# Substitutions in a minibinder against a NifU N-terminal domain protein

The target was a NIF system FeS cluster assembly protein from Gammaproteobacteria, containing a NifU N-terminal domain.

Target sequence: MFNNIIIDNFCNPDCQGTLSSPAIKLALGNPVCGDKVDIDLTLDSQGRVNNACFRAWGCTASLAMSNQFCRHVKGKTLEELNALSPEGIDALLGELEPAQQHCLDMLHKLFEQLKGKI

Starting minibinder, 88 residues: PPTPKEQKAIFNAISKKLLLVADRMEEQQDKYGKISKETEKELKEVLEEAVEKLTKQQMDDLRENYAYYIRKLPLFRRIFMKKWRKKQ

Modelled complex:
């Protein structure tokens, strides 16, 4: 059972794609071991995320999570994103089934990688 | 003919129907080892609507987005690929 956040992001993946000159690249996983997520971000002159795109290989929840991440980070500074609490990160995906919890772990890892790029 | 915005809304609506059917098929396969004839009929109906209403690029987008189900569920793969080829 997918919640409405997962359904909307999976069925309307408006951030799917790649960027030609990303300032920040995030990556999780590899295709041999399962889910893979690549994120491209650009920044404006004020350090705000100007654009965000993803490519994902894996299950429905992983694709939806990647799109939600990209939607969320657009328009925010890296400072704002680094200030987001673990509970704030959890809230981005809503209530998840136990089988979907791995995508929440992946989401946290994306925010950890983002902190490492600053 | 639909506008680009209307065509995107058509894609989103069909993808939503397809996801719900695909999820049910996976549940039936995992729990019972088979997929009901009713669910198989629903899949065929959604995909016939997709062939009728979606662009060729949108059908390619569906194939990419639903790769998990195509890989995991032989019945989903057979029916999806038949309709996808029909659109080509």
């Amino acid at each position: 059972m997918f919640n409405n956040i997962i359904i909307d992001n999976f069925c309307n993946p408006d951030c799917q794609g790649t960027l030609s000159s990303p300032a920040i690249k995030l990556a999780l996983g590899n295709p041999v071991c399962g889910d893979k997520v690549d994120i491209d971000l650009t920044l404006d002159s004020q350090g705000r995320v100007n654009n965000a795109c993803f490519r994902a290989w894996g299950c429905t929840a992983s694709l939806a999570m990647s799109n939600q991440f990209c939607r969320h980070v657009k328009g925010k500074t890296l400072e704002e994103l680094n200030a987001l609490s673990p509970e704030g990160i959890d809230a981005l995906l809503g209530e998840l089934e136990p089988a979907q919890q791995h995508c929440l772990d992946m989401l946290h890892k994306l925010f950890e990688q983002l902190k490492g790029k600053i | 003919p639909p506008t680009p915005k209307e065509q995107k809304a058509i894609f989103n609506a069909i993808s939503k129907k397809l996801l719900l059917v695909a999820d049910r098929m996976e549940e039936q396969q995992d729990k019972y080892g088979k997929i009901s004839k009713e669910t198989e009929k629903e899949l065929k109906e959604v995909l016939e609507e997709a062939v009728e209403k979606l662009t060729k690029q949108q059908m390619d987008d569906l194939r990419e987005n639903y790769a998990y189900y195509i890989r995991k569920l032989p019945l989903f793969r057979r029916i999806f690929m038949k309709k996808w080829r029909k659109k080509q």

The site included a largely nonpolar patch near the target's N terminus, formed by F2, I7, F10 and C11, along with N12, Q16, R55, C59 and T60. The starting binder met this surface with helices 1 and 3. All structures and outcomes were computed rather than measured, with each effect judged by comparing predicted interfaces. Each mutant was made from the running best and compared with it.

## Helix 1 near the target's N terminus

The first mutant carried E27R; binding to the target rose, per the model. Binder E27, on helix 1, had made no steady contact with the target, whereas R27 formed a salt bridge with target E97, a loop residue. The gain probably came from replacing a negative charge with a long, positive side chain within reach of that carboxylate. E27R was carried forward.

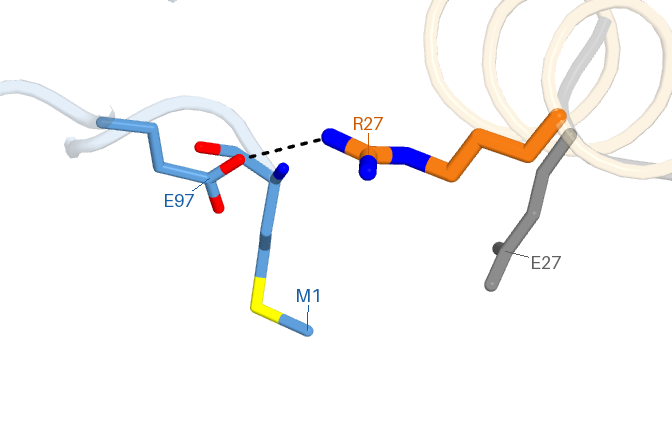
E27R with target M1 and E97, showing the old side chain in gray, the new one in orange and target residues in blue. These views use one predicted model apiece and draw its polar contacts as dashes; the description keeps to bonds found in a majority of the models.

Next, D23M was examined, and predicted binding was diminished by it. Binder D23 had rested against target F2, and methionine did the same. Elsewhere on helix 1, however, K16 lost its contact with target I7, and L19 lost target I7 and T60. Methionine is ordinarily a reasonable partner for an aromatic ring, but here the longer side chain may have shifted the helix enough to loosen its neighbours. D23 was kept.

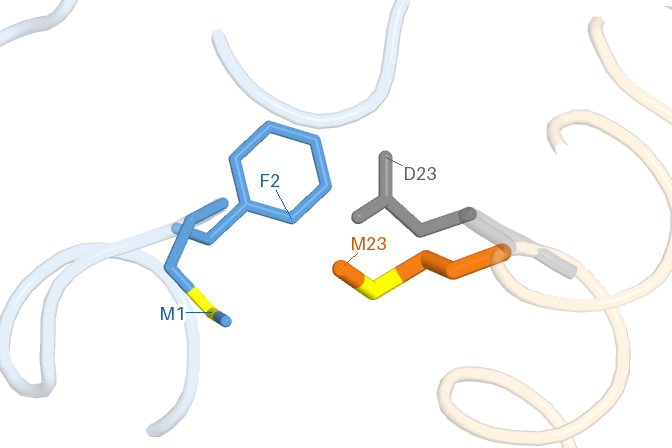
D23M with target M1 and F2.

When the binder underwent L19R, its complex with the target was predicted to form far less readily. Binder L19 had sat among target F2, I7, F10, C11 and T60, in the middle of the nonpolar patch. The mutant could not be placed reliably on the target, so its contacts were unknown. A likely explanation was the cost of burying a long, charged side chain where leucine had fitted. L19 stayed.

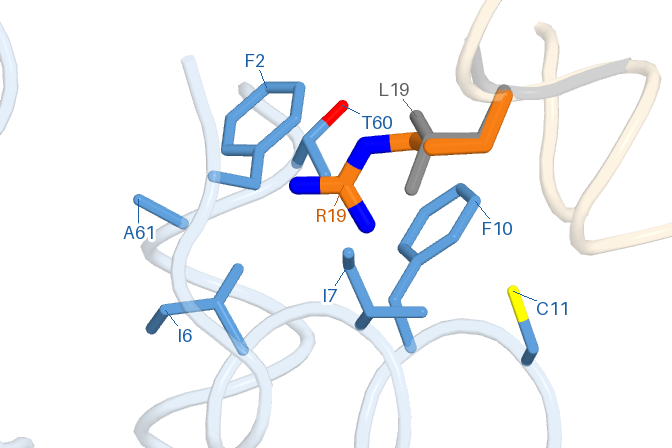
L19R laid onto the earlier design's pose, with target F2, I6, I7, F10, C11, T60 and A61.

## Both helices around target F10 and C11

N65M was tried on helix 3; modelled binding dropped sharply. In the running best, binder N65 only grazed target F10, P13, Q16 and L63, although it had formed a hydrogen bond with Q16 in the starting design. Methionine settled against target F10, while the neighbouring binder residue E64 lost its salt bridge with target R55. The added nonpolar contact apparently did not make up for disturbing this polar part of the interface. The substitution was discarded.

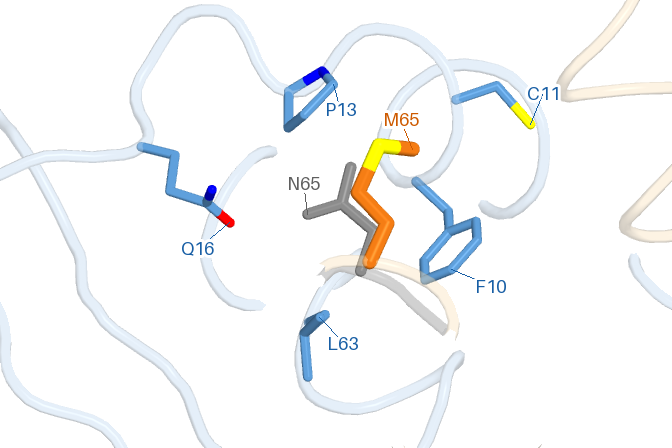
N65M with target F10, C11, P13, Q16 and L63.

F11A was examined on helix 1, and it enhanced predicted binding. Binder F11 had only brushed target C11, and alanine made no steady contact, so the contacts did not explain the gain. Alanine favors helices, and removing a large, little-used ring may have let this one sit more comfortably, but that remained conjecture. The running best became F11A/E27R.

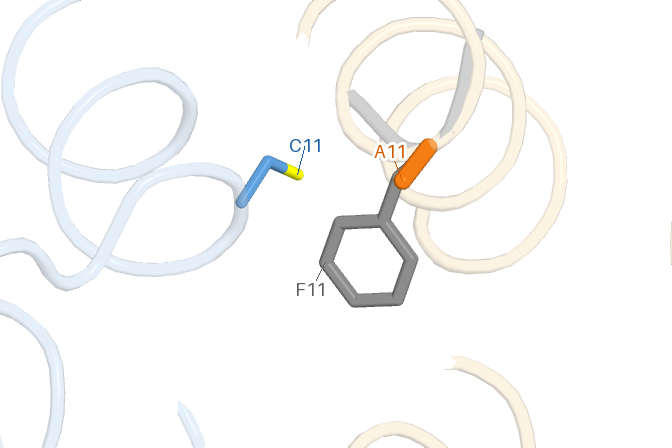
F11A with target C11.

With S15V, the complex was expected to form much less readily. Both serine and valine at this helix 1 position lay against target C11. The differences appeared a turn away on either side: binder N12 lost its contact with target N12, and binder L19 lost target C11. Valine branches close to the backbone, and its extra bulk may have propped the helix away from the target. S15 was retained.

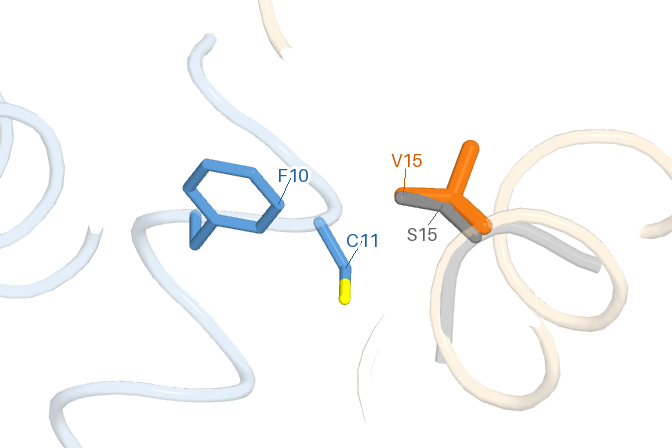
S15V with target F10 and C11.

N65R was tried; binding fell steeply, per the model. In the current running best, binder N65 formed a hydrogen bond with target Q16. Arginine instead lay against target F10 and P13 and made a hydrogen bond to the backbone of target C11. As with methionine, a longer side chain found other contacts and still fared much worse, suggesting that this position suited a short, neutral amide. N65 stayed.

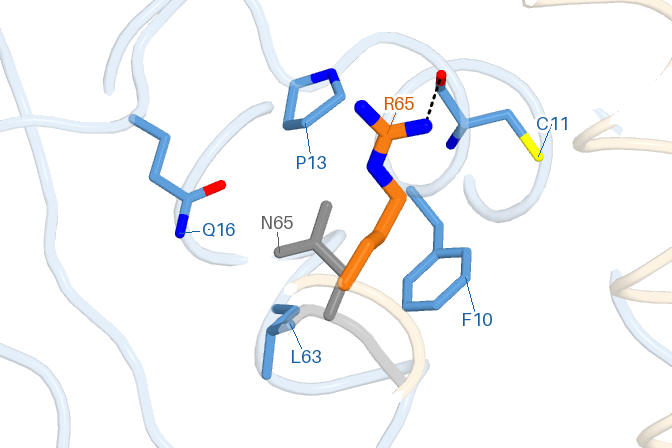
N65R with target F10, C11, P13, Q16 and L63.

## Charged side chains on helices 1 and 3

On examination, K16S greatly diminished computed binding. Binder K16, on helix 1, had leaned on target I7, whereas serine made only glancing contact with target C11. Lysine has a long hydrocarbon stem beneath its charge, and this can cover a nonpolar neighbour such as isoleucine. Serine was probably too short to do that job. K16 was kept.

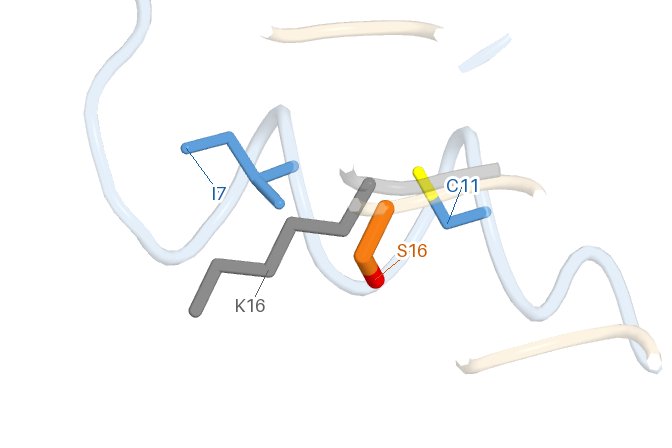
K16S with target I7 and C11.

When the binder took on E64Q, the complex was predicted to form about as readily as before. Binder E64, on helix 3, had formed a salt bridge with target R55; the similarly sized but neutral glutamine only skimmed target Q16. The bridge therefore seemed to contribute little overall, as can happen when water competes for both charges. The running best was unchanged and kept E64.

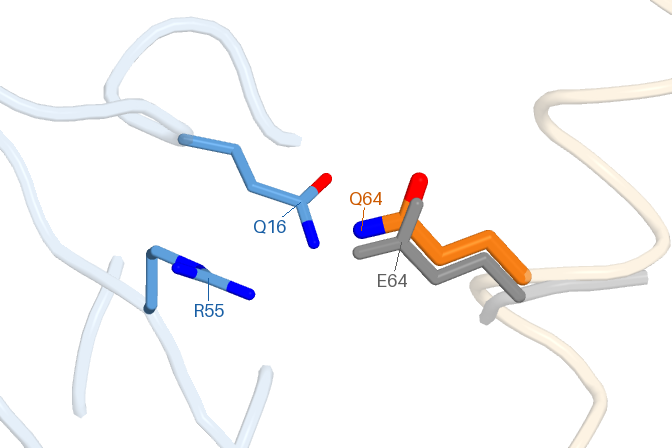
E64Q with target Q16 and R55.

K8H was tried on helix 1; modelled binding dropped a long way. Binder K8 had scarcely reached target N12, while histidine formed a hydrogen bond with it. These contacts did not account for the loss. Lysine's charge or its greater preference for helices may have mattered, but in any case a new hydrogen bond was no guarantee of a better prediction. K8 remained.

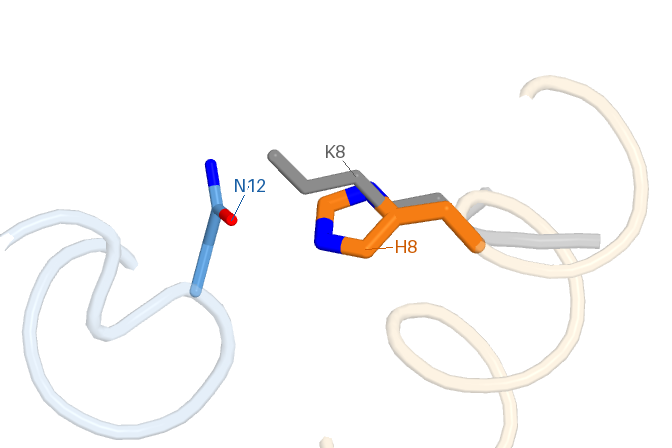
K8H with target N12.

## Side chains facing target F10, C11 and T60

Y66R was examined next, and predicted binding was severely diminished. Binder Y66, on helix 3, had rested against target F10, pairing one aromatic side chain with another. With arginine, the model gave no dependable arrangement of the complex, so no new contacts could be assigned. A flexible, charged side chain was presumably a poor replacement for the ring on this nonpolar surface. Y66 was retained.

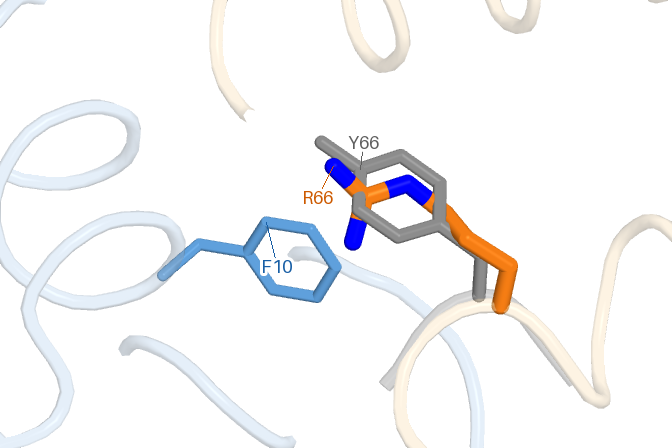
Y66R with target F10.

With S15Y in the binder, the complex was expected to form far less readily. Tyrosine touched target C11 just as serine had, and the contacts alone offered no explanation. Taken with S15V, the result suggested a limit on size: a compact branched side chain and a large aromatic one had both fared much worse than serine, even though tyrosine kept a hydroxyl group. S15 stayed.

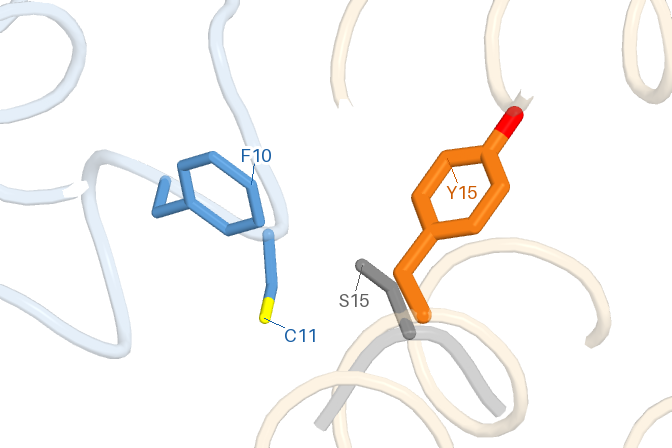
S15Y with target F10 and C11.

Y69M was tried on helix 3; binding declined, per the model. Binder Y69 had formed a hydrogen bond with target T60, whereas methionine only brushed that residue. Methionine offers nonpolar bulk but has neither the hydroxyl nor the rigid ring that positions it, so the missing hydrogen bond was a plausible cause. Y69 was kept.

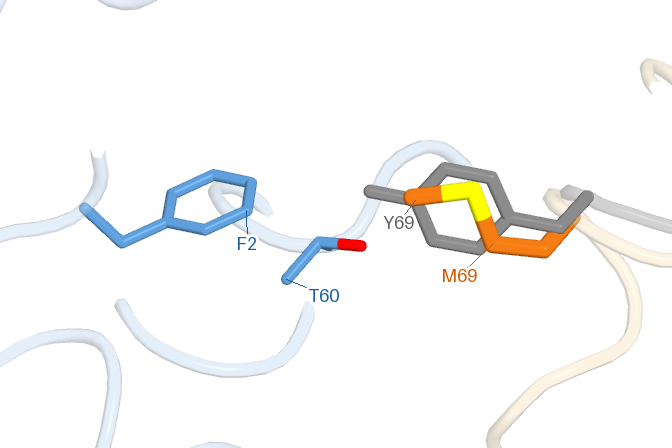
Y69M with target F2 and T60.

## Along the target from F10 to Q16

N12I was examined on helix 1, and computed binding was enhanced by it. The binder's asparagine had lain against the target's own N12, and isoleucine kept that same partner. No new contact explained the improvement. Isoleucine may have offered a better packing surface, or steadied the helix, since asparagine is a relatively poor helix former. The running best became F11A/N12I/E27R.

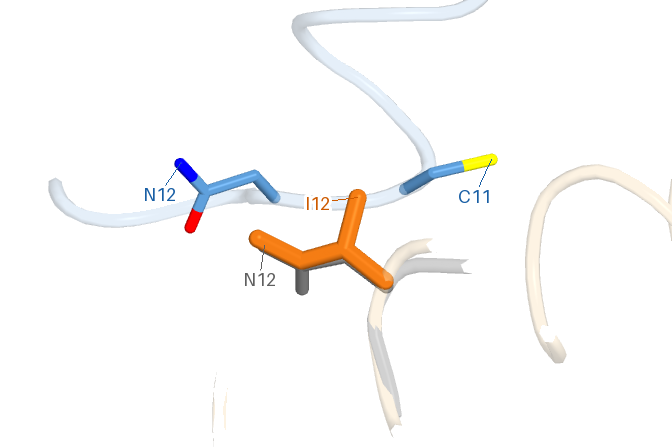
Binder substitution N12I with target C11 and N12.

When this running best underwent E64Q, the complex was again predicted to form about as readily. Here binder E64 made only marginal contact with target Q16 and R55, and glutamine had no steady partner. The salt bridge with R55 had thus come and gone among designs that all carried glutamate, which supported the inference that it was dispensable. E64 was left in place.

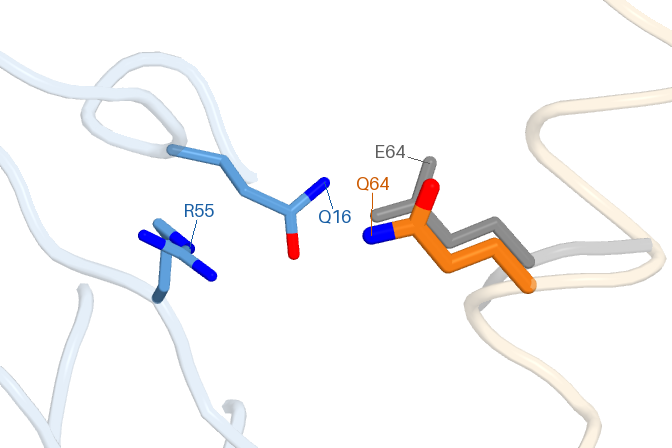
E64Q with target Q16 and R55.

Y66A was tried; predicted binding fell heavily. Alanine gave up the tyrosine's contact with target F10 and made no steady contact of its own. Binder I12 gained a contact with target C11, and binder N65 with target F10, but these evidently did not compensate. Since both arginine and alanine fared badly at position 66, the loss of the aromatic side chain was the simplest shared explanation. Y66 stayed.

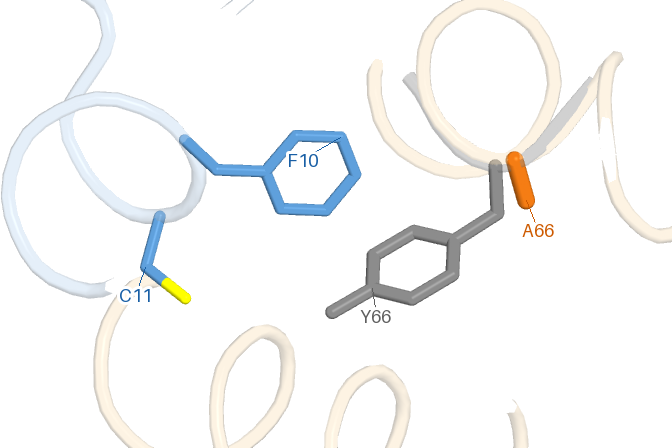
Y66A with target F10 and C11.

## The whole interface

The best design overall was F11A/N12I/E27R. Its predicted binding ranked far above that of the starting design, and its interface was modelled with confidence.

Final sequence: PPTPKEQKAIAIAISKKLLLVADRMERQQDKYGKISKETEKELKEVLEEAVEKLTKQQMDDLRENYAYYIRKLPLFRRIFMKKWRKKQ

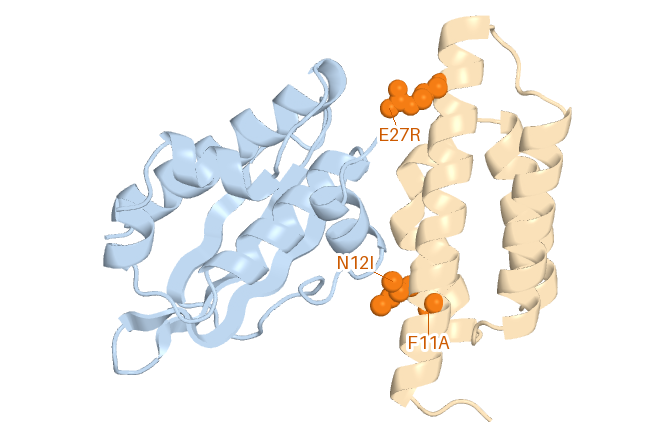
The whole final complex, with the target in pale blue, the binder in pale orange and the side chains that differ from the start as orange spheres.

The predictions favored a binder that covered the target's nonpolar patch closely. On helix 1, that meant leucine at 19 among target F2, I7, F10, C11 and T60, and a small serine at 15 against target C11. It also meant a long lysine at 16, which in the final design lay along target I7 and C11 and formed a salt bridge with target D8. On helix 3, the predictions favored an aromatic ring at 66 against target F10, tyrosine at 69 for a hydrogen bond with target T60, and a short amide at 65 near target Q16. Binder Y68 touched target C59 but was not varied.

Around that core, the predictions favored arginine at 27 opposite target E97, isoleucine at 12 against target N12, and aspartate over methionine at 23. They also preferred alanine to phenylalanine at 11 and lysine to histidine at 8, for reasons the contacts left open. Position 64 accepted glutamate or glutamine about equally. The changes to avoid, by these predictions, were introducing a charged arginine at 19, adding bulk at 15 or 65, shortening the lysine at 16, and removing the tyrosine at 66 or 69.